Q: Which two sequences are we discussing?
Target, a bacterial DUF2922 domain-containing protein: MEKTLELIFTKSDGAKKTLSIADPREGLTLADAKTAADKIIAANVLTSGGLELTEFTEARIKTVTIDVLA
Starting binder, a nanobody: QVQLVESGGGSVQAGGSLRLSCVASGDTSSISVMGWFRQAPGKEREGVAALITSSGTTYYADSVKGRFTVSLDNAKNTVYLQMNSLKPEDTALYYCAAITIRFIGSRPLRIDPYWGQGTQVTVSA

Folding the sequences together gives this model.
């Protein structure tokens, strides 16, 4: 079972940007996801001319289970 | 609904210092990140510094690291950019930006950037 924290943003051109963090800690809250988003937004100020992100649309945990057939 | 007013720009000789101020008004509680940008003639606008308002964490472009300091006075809703050891290449129109993040309950957030009108900084050799 693999878990990934996904932060979904909308860019100024309407396209989606997904940032993924592997192995999120247990008990992760929306407030923790917002804290991560704040860091991403602050770093984005310094890259690519700044404010390309227009929405933080979703924070989610994606769980993938792979059953290998023998 | 955030208004930003910059001040403190001007002309200075290389090696000098200037302190820029940006006063925020309106819905300032929704501001997540305050930032400074600059644009020199013939160049793309670039981010200079950013500050996360809740933690005070700061970020700087490599070109200004060690020379510029961004800070926040929450009581005055004012972000500052202290610029030391100024160089002619720092000549630009400097903009304050405020990035708000809003919730509707626990539903997706809107990121709204607000911009000041800019303040000119000119550094002569």
């Amino acid at each position: 079972m693999e878990k990934t924290l996904e932060l979904i943003f909308t860019k100024s051109d309407g396209a989606k940007k997904t940032l993924s963090i592997a192995d999120p800690r247990e008990g992760l809250t929306l407030a923790d996801a917002k804290t991560a988003a704040d860091k991403i937004i602050a770093a984005n100020v310094l890259t690519s001319g700044g404010l390309e992100l227009t929405e933080f649309t979703e924070a989610r945990i994606k769980t993938v289970t792979i059953d290998v057939l023998a | 609904q955030v208004q930003l007013v910059e001040s403190g720009g001007g002309s200075v000789q290389a090696g000098g210092s200037l302190r820029l101020s940006c006063v925020a008004s309106g819905d300032t509680s929704s501001i997540s990140v305050m930032g400074w940008f600059r644009q020199a003639p013939g160049k793309e606008r670039e981010g200079v510094a950013a500050l996360i308002t809740s933690s005070g964490t700061t970020y700087y472009a490599d070109s200004v690291k060690g020379r510029f300091t961004v800070s926040l006075d929450n009581a005055k809703n004012t972000v500052y950019l202290q610029m030391n050891s100024l160089k002619p290449e720092d000549t630009a129109l400097y903009y304050c930006a405020a990035i708000t993040i809003r919730f509707i309950g626990s539903r997706p957030l809107r990121i709204d950037p607000y911009w000041g009108q800019g303040t000119q900084v000119t550094v002569s050799a």
What does the binding site look like?

A: Everything said here about structure and binding comes from computation; none of it has been measured. Residues are numbered sequentially along each chain, not by an antibody scheme. The modelled site on the target is largely greasy: Leu30, Ile41, Ala42, Val45 and Leu46 on helices, Phe9 and Phe56 on strands, Leu51 and Leu53 in loops. Charged residues sit among them, notably Lys34, Asp38, Lys39 and Glu55.

In the starting binder, CDR1 residue Val33 and CDR2 residues Ala50, Ile52 and Tyr59 lie against the helix around target Ala42. CDR3 covers much of the rest. Its Ile111 reaches Ile41, Leu53 and Phe56, and pairs backbone to backbone with target Thr54; Leu109 does the same with target Phe56. The framework helps too, with the Arg45 side chain hydrogen-bonding to the backbone of target Gly49.

Q: Take a mutant with three swaps: p.Ala50Met and p.Ile52Arg in CDR2, and p.Ile101Arg in CDR3. Rank it against the parent sequence: which binds the target more strongly?

A: The parent sequence is predicted to bind more strongly, so it stays. In the parent, Ala50 touches target Ala42 and Val45, Ile52 touches Asp38, Lys39 and Ala42, and Ile101 touches Lys34 and Ile41. The mutant's placement is too uncertain to read new contacts. One plausible reason is that two added arginines bring positive charge close to target Lys34 and Lys39, but the three swaps can't be separated.

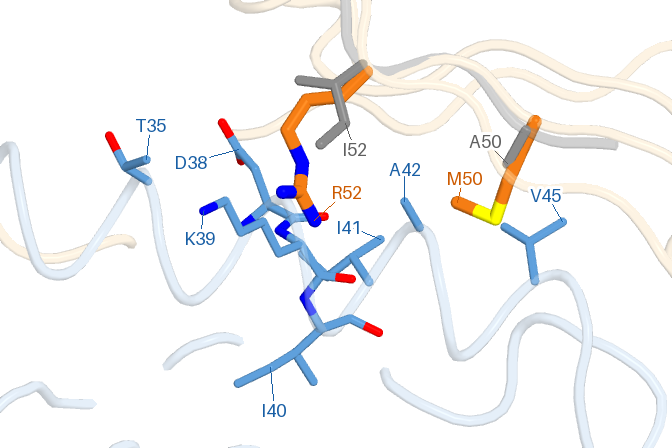
p.Ala50Met and p.Ile52Arg laid onto the parent's pose, with the old side chains in gray, the new ones in orange and target residues including Asp38, Lys39, Ala42 and Val45 in blue. These views use one predicted model apiece and draw its polar contacts as dashes; the discussion ignores those that don't recur across predictions.

Q: Next, p.Ser32Asp in CDR1 with p.Ile104Ala and p.Leu109Phe in CDR3. How would this mutant change the interaction with the target?

A: It is predicted to strengthen it, and it becomes the new parent sequence. Ser32 was only marginally near target Lys34 and Asp38; Asp32 forms a salt bridge with Lys34, although it also sits near the like charge of Asp38. Phe109 keeps the old residue's contact and backbone pairing with target Phe56, and adds contacts with Leu30 and Lys34. Residue 104 has no steady contact before or after. The new salt bridge and the larger aromatic surface probably both help, but their shares are unknown.

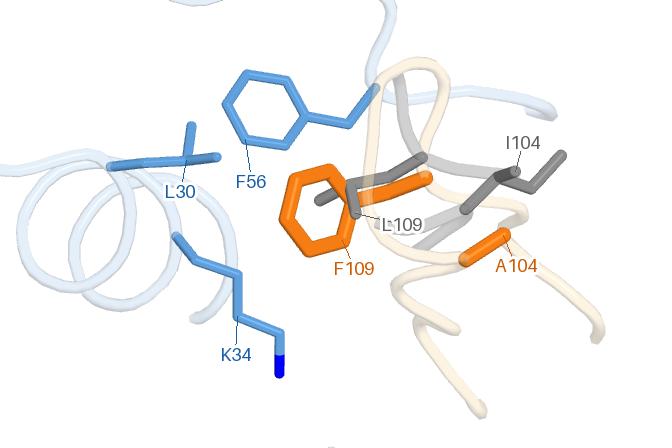
p.Leu109Phe and p.Ile104Ala, with target residues Leu30, Lys34 and Phe56.

Q: Could p.Pro113Asp, near the end of CDR3, weaken the interaction with the target?

A: Yes, the prediction is a large loss, and the parent sequence is kept. Pro113 rests against target Leu51, and the mutant has no dependable modelled position to compare. Putting a charge beside a greasy leucine may be unfavorable, but that one contact hardly accounts for so large a drop.

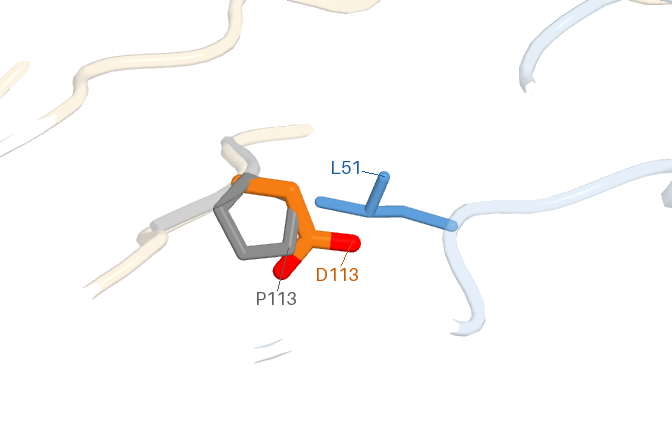
p.Pro113Asp laid onto the parent's pose, beside target Leu51.

Q: Is this binder improved by p.Ile111Leu, also in CDR3?

A: It appears not; predicted binding becomes far worse, and the swap is dropped. In the parent, Ile111 touches target Ile41, Leu51, Leu53, Thr54, Glu55 and Phe56, and its backbone pairs with Thr54. Leucine is just as greasy and the same size, but branches differently. The likely inference is that shape matters here, though the mutant's own contacts are unclear.

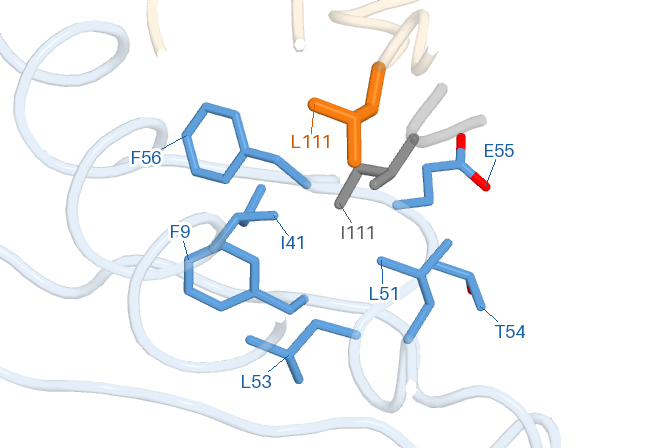
p.Ile111Leu, with target residues including Ile41, Leu51, Leu53, Thr54 and Phe56.

Q: Is the p.Arg110Thr mutant, one position earlier in CDR3, worse at binding than the parent sequence?

A: Yes, it is predicted to be worse, and the parent sequence stands. Arg110 only grazes target Thr54 and Glu55, and where threonine would settle is unresolved. Losing a positive charge near the acidic Glu55 could contribute, but such slight contact leaves the result partly unexplained.

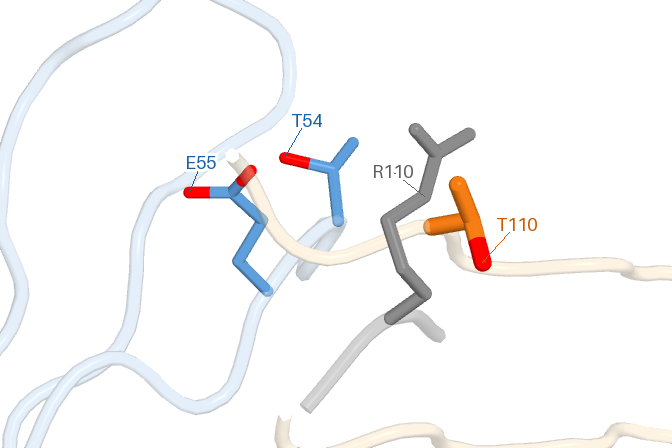
p.Arg110Thr laid onto the parent's pose, near target residues Thr54 and Glu55.

Q: Back to position 111, this time with p.Ile111Val. Rank it against the parent sequence: which binds the target more strongly?

A: The parent sequence, by a wide predicted margin, so valine is not adopted. The contacts at stake are the same: the greasy patch of Ile41, Leu51, Leu53 and Phe56, plus Thr54 and Glu55. Valine keeps the branching of isoleucine but is slightly smaller, which may leave the patch less well filled. The model gives no trustworthy view of the mutant's contacts.

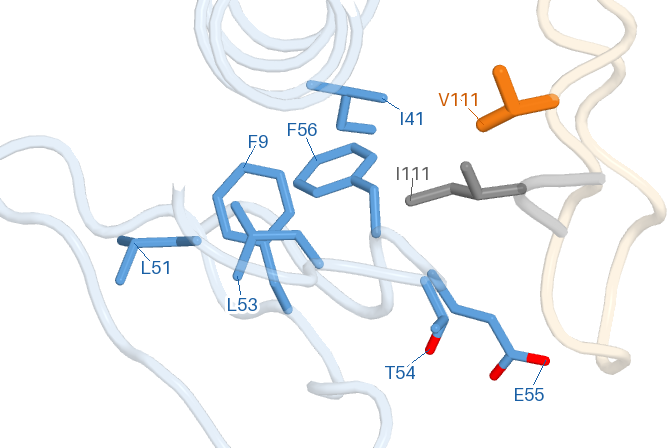
p.Ile111Val, with target residues including Ile41, Leu51, Leu53, Thr54 and Phe56.

Q: How would p.Phe103Pro, in the earlier part of CDR3, change the interaction with the target?

A: It is predicted to strengthen it, and the mutant becomes the parent sequence. This is surprising at first, because Phe103 touches target Leu30 and Pro103 makes no steady contact at all. The gains lie elsewhere: binder Arg107 forms a salt bridge with target Glu55, and Trp115 reaches Leu51, while Pro108 loses its contact with Glu55. Perhaps the loop rearranges to a net advantage, but the contacts can't prove that.

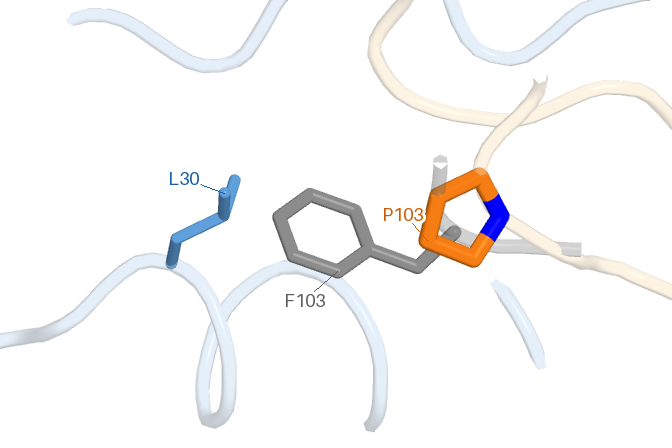
p.Phe103Pro, with target residue Leu30.

Q: Now p.Ile31Phe in CDR1, with p.Arg102Pro and p.Pro108Arg in CDR3. Could this mutant weaken the interaction with the target?

A: Yes, severely, according to the prediction, and the parent sequence is unchanged. Ile31 and Arg102 have no steady target contact, while Pro108 touches Thr57. The mutant can't be placed with confidence, and the old contacts don't explain a drop of this size. Nor do they show which of the three swaps is responsible.

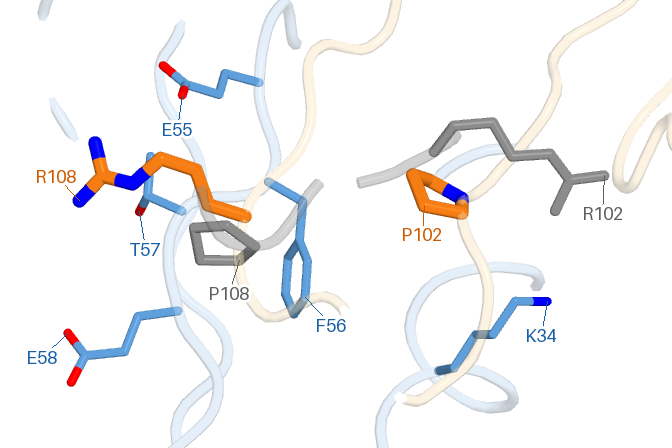
p.Pro108Arg and p.Arg102Pro, with target residues Lys34, Glu55, Phe56, Thr57 and Glu58.

Q: Is this binder improved by p.Val33Ala in CDR1?

A: It appears not; binding is predicted to be far worse, and valine stays. Val33 sits against target Ala42 on the helix. Alanine is smaller and would probably fill less of the space there, though the mutant's uncertain position means that can't be checked.

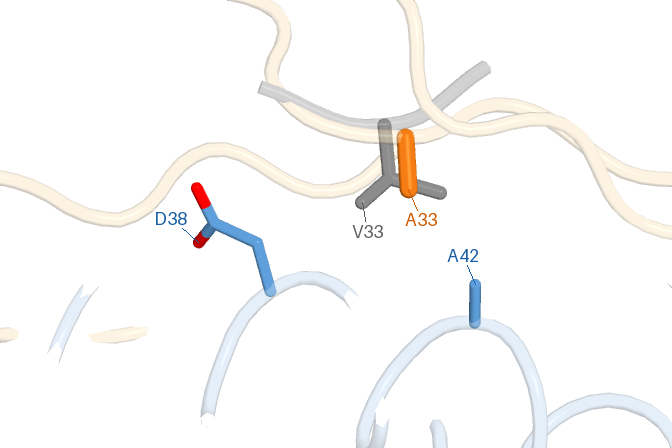
p.Val33Ala, with target residues Asp38 and Ala42.

Q: Consider p.Ala50Trp in CDR2 with p.Phe109Gln and p.Ile111Phe in CDR3. Is this mutant worse at binding than the parent sequence?

A: Yes, far worse by prediction, so none of the three is carried forward. Ala50 is a small residue against target Ala42 and Val45. Phe109 covers Leu30, Lys34 and Phe56, and Ile111 touches Ile41, Leu53, Thr54 and Glu55. With no clear picture of the new arrangement, the likeliest reading is that side-chain size changes sharply at tightly packed positions, but the blame can't be divided.

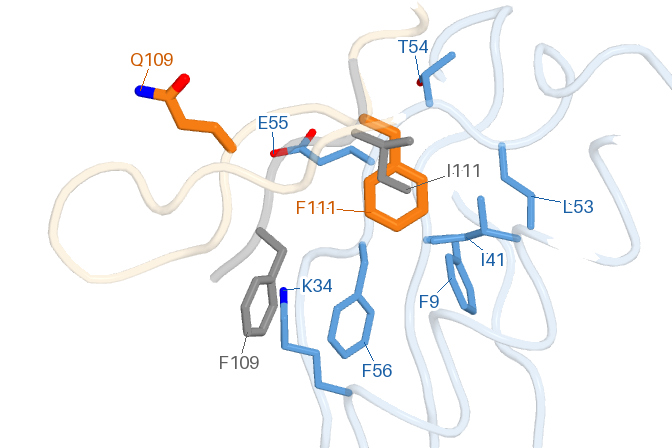
p.Ile111Phe and p.Phe109Gln, with target residues including Phe9, Lys34, Ile41, Leu53 and Phe56.

Q: Rank another triple against the parent sequence: p.Val33Ile in CDR1, with p.Phe109Lys and p.Arg110Lys in CDR3. Which binds the target more strongly?

A: The parent sequence, by a large predicted margin, and it remains in place. Val33 touches target Ala42, Phe109 touches Leu30, Lys34 and Phe56, and Arg110 makes only fleeting contact with Thr54 and Glu55. Lys109 would replace an aromatic ring with a positive charge near target Lys34, a plausible source of trouble. The other two swaps may matter as well, and the mutant's pose is too unsure to tell.

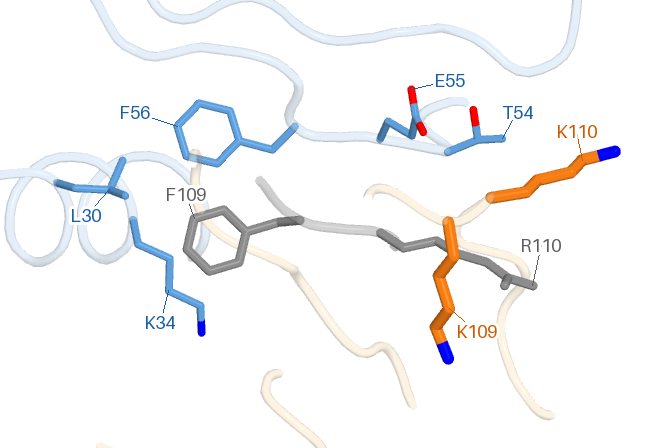
p.Phe109Lys and p.Arg110Lys laid onto the parent's pose, with target residues Leu30, Lys34, Thr54, Glu55 and Phe56.

Q: How would p.Tyr59Trp in CDR2, together with p.Pro108Ser and p.Ile111Gln in CDR3, change the interaction with the target?

A: It is predicted to weaken it greatly, so the parent sequence is retained. Tyr59 touches target Ala42, Pro108 touches Thr57, and Ile111 touches Ile41, Leu53, Thr54 and Glu55. Gln111 would put a polar side chain against the greasy Ile41 and Leu53, a likely cost. Still, three swaps changed at once, and the new contacts are unresolved.

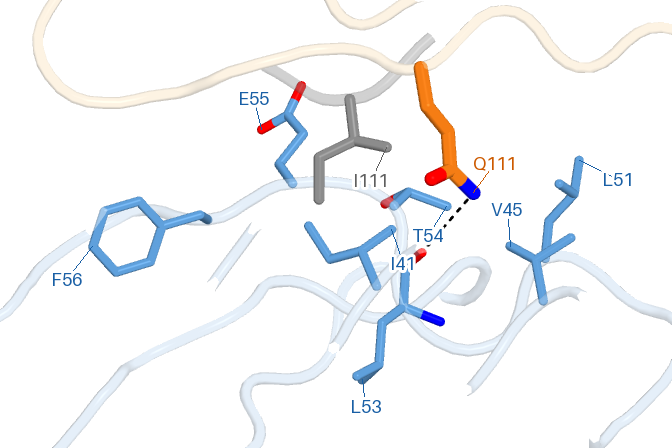
p.Ile111Gln, with target residues including Ile41, Val45, Leu51, Leu53 and Phe56.

Q: Could p.Ile52Thr in CDR2, with p.Pro108Arg and p.Phe109Tyr in CDR3, weaken the interaction with the target?

A: Unlikely; it is predicted to strengthen it, and this mutant becomes the parent sequence. Thr52 keeps the contacts with target Asp38 and Lys39 but gives up Ala42. Arg108 still touches Thr57 and now forms a salt bridge with Glu55, while Arg107 loses its own bridge to that residue. Tyr109 keeps Lys34, Phe56 and the backbone pairing, but loses Leu30. Elsewhere, the Tyr59 side chain gains a hydrogen bond to the backbone of Lys39, and Asp32 gains contact with Asp38. The extra polar contacts may outweigh the lost greasy ones, but no single swap can be credited.

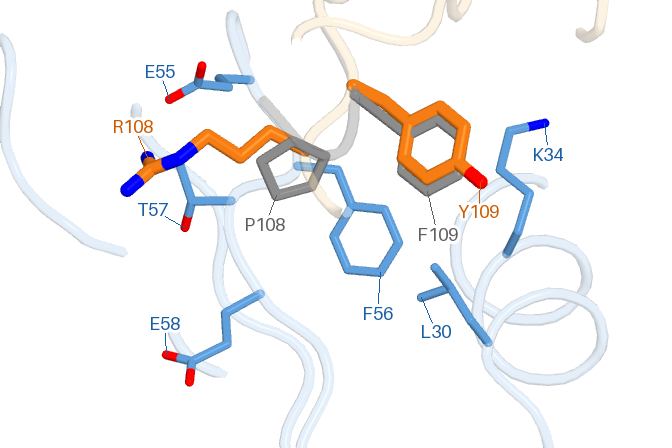
p.Phe109Tyr and p.Pro108Arg, with target residues including Leu30, Lys34, Glu55, Phe56 and Thr57.

Q: Is this binder improved by p.Tyr109Leu, which restores the starting residue in CDR3?

A: It appears not; predicted binding is far worse, and tyrosine stays. Tyr109 touches target Lys34 and Phe56 and pairs with Phe56 through its backbone. Leucine has no aromatic ring, so the loss probably reflects the ring's value beside those residues. The mutant's own placement is unclear.

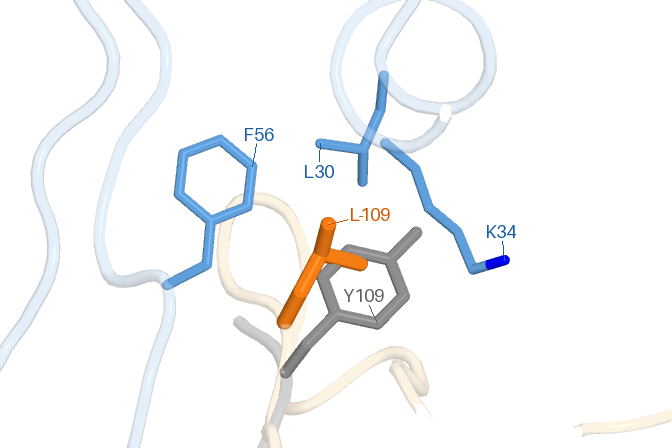
p.Tyr109Leu, with target residues Leu30, Lys34 and Phe56.

Q: Position 113 again: is the p.Pro113Asp mutant worse at binding than this parent sequence?

A: No, it is predicted to be better, and it becomes the parent sequence. Asp113 still touches target Leu51, just as Pro113 did, so the contacts don't explain the gain. The same swap was predicted to be very harmful earlier, before positions 52, 103, 108 and 109 changed. Its effect seems to depend on the surrounding sequence, though which of those changes matters is unknown.

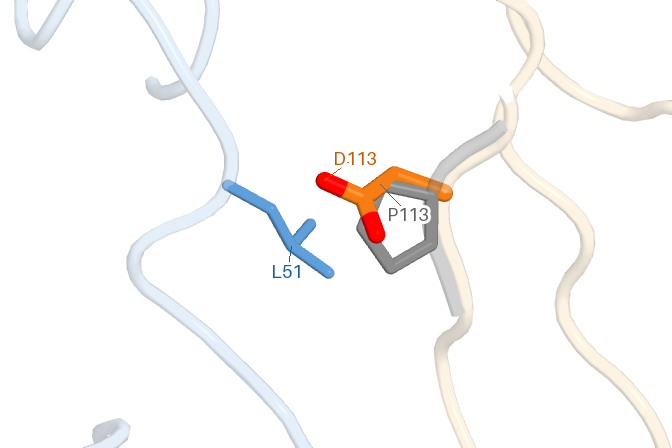
p.Pro113Asp, with target residue Leu51.

Q: Rank p.Asp32Met in CDR1, with p.Arg110Thr and p.Ile111Val in CDR3, against the parent sequence: which binds the target more strongly?

A: The parent sequence, again by a large predicted margin, so it is kept. Met32 can't form the salt bridge that Asp32 makes with target Lys34. Val111 is smaller than the isoleucine that touches Ile41, Leu51 and Leu53, while Arg110 merely brushes Thr54. The two CDR3 swaps were each unfavorable alone in an earlier parent, so they probably contribute, but the modelled pose is too doubtful to apportion the loss.

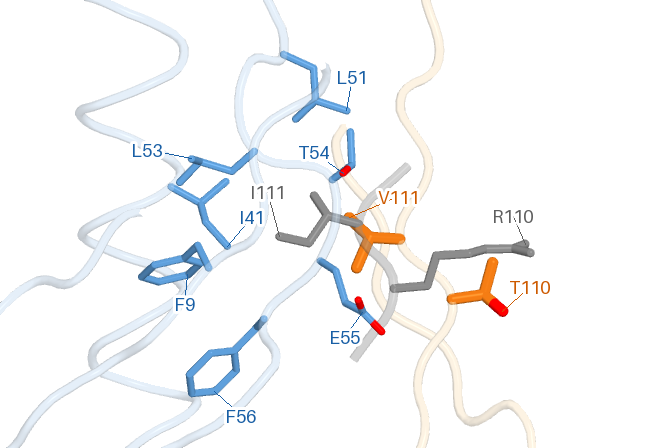
p.Ile111Val and p.Arg110Thr laid onto the parent's pose, with target residues including Ile41, Leu51, Leu53, Thr54 and Glu55.

Q: Which design is the overall best?

A: It is the parent sequence that gained p.Pro113Asp, and it is predicted to bind far better than the starting binder. It differs from the start by p.Ser32Asp, p.Ile52Thr, p.Phe103Pro, p.Ile104Ala, p.Pro108Arg, p.Leu109Tyr and p.Pro113Asp.
Final binder: QVQLVESGGGSVQAGGSLRLSCVASGDTSSIDVMGWFRQAPGKEREGVAALTTSSGTTYYADSVKGRFTVSLDNAKNTVYLQMNSLKPEDTALYYCAAITIRPAGSRRYRIDDYWGQGTQVTVSA

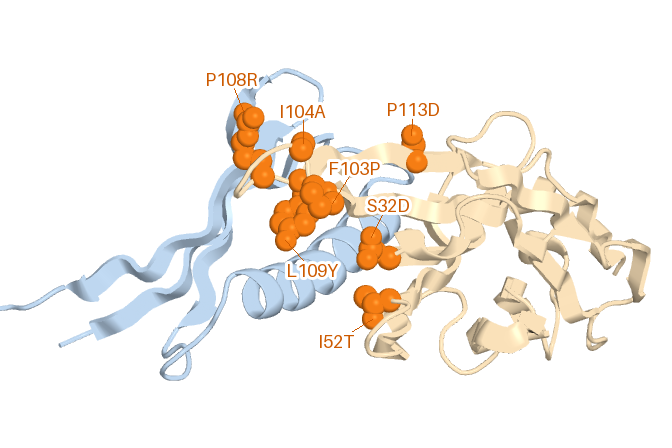
The whole final complex, with the target in pale blue, the binder in pale orange and the side chains that differ from the start as orange spheres.

Q: So what does this target want from a binder?

A: The predictions favor a greasy core with well-placed charges around it. Position 111 is the strictest: keep isoleucine against Ile41, Leu51 and Leu53, since leucine and valine each fail alone, and phenylalanine and glutamine fail in combinations. Position 33 favors valine against Ala42; alanine is clearly worse, while isoleucine was tried only alongside other swaps.

Position 109 favors an aromatic residue beside Lys34 and Phe56. Tyrosine clearly beats leucine in the final context, and the mutants with glutamine or lysine there also do badly. Around the core, an acid at position 32 suits Lys34, and an arginine at 108 can pair with Glu55, although both arrived with other swaps and Arg108 also appears in a poor mutant. Arg110 is best left alone, despite its slight contact.

At position 52, threonine is tolerated near Asp38 and Lys39, whereas arginine appears only in a weaker triple. Position 50 is safest as alanine, though its larger replacements were never tested alone. Avoid polar or poorly fitting side chains in the greasy core, and don't assume a swap keeps its effect: Asp113 is predicted to hurt in one parent and help in another.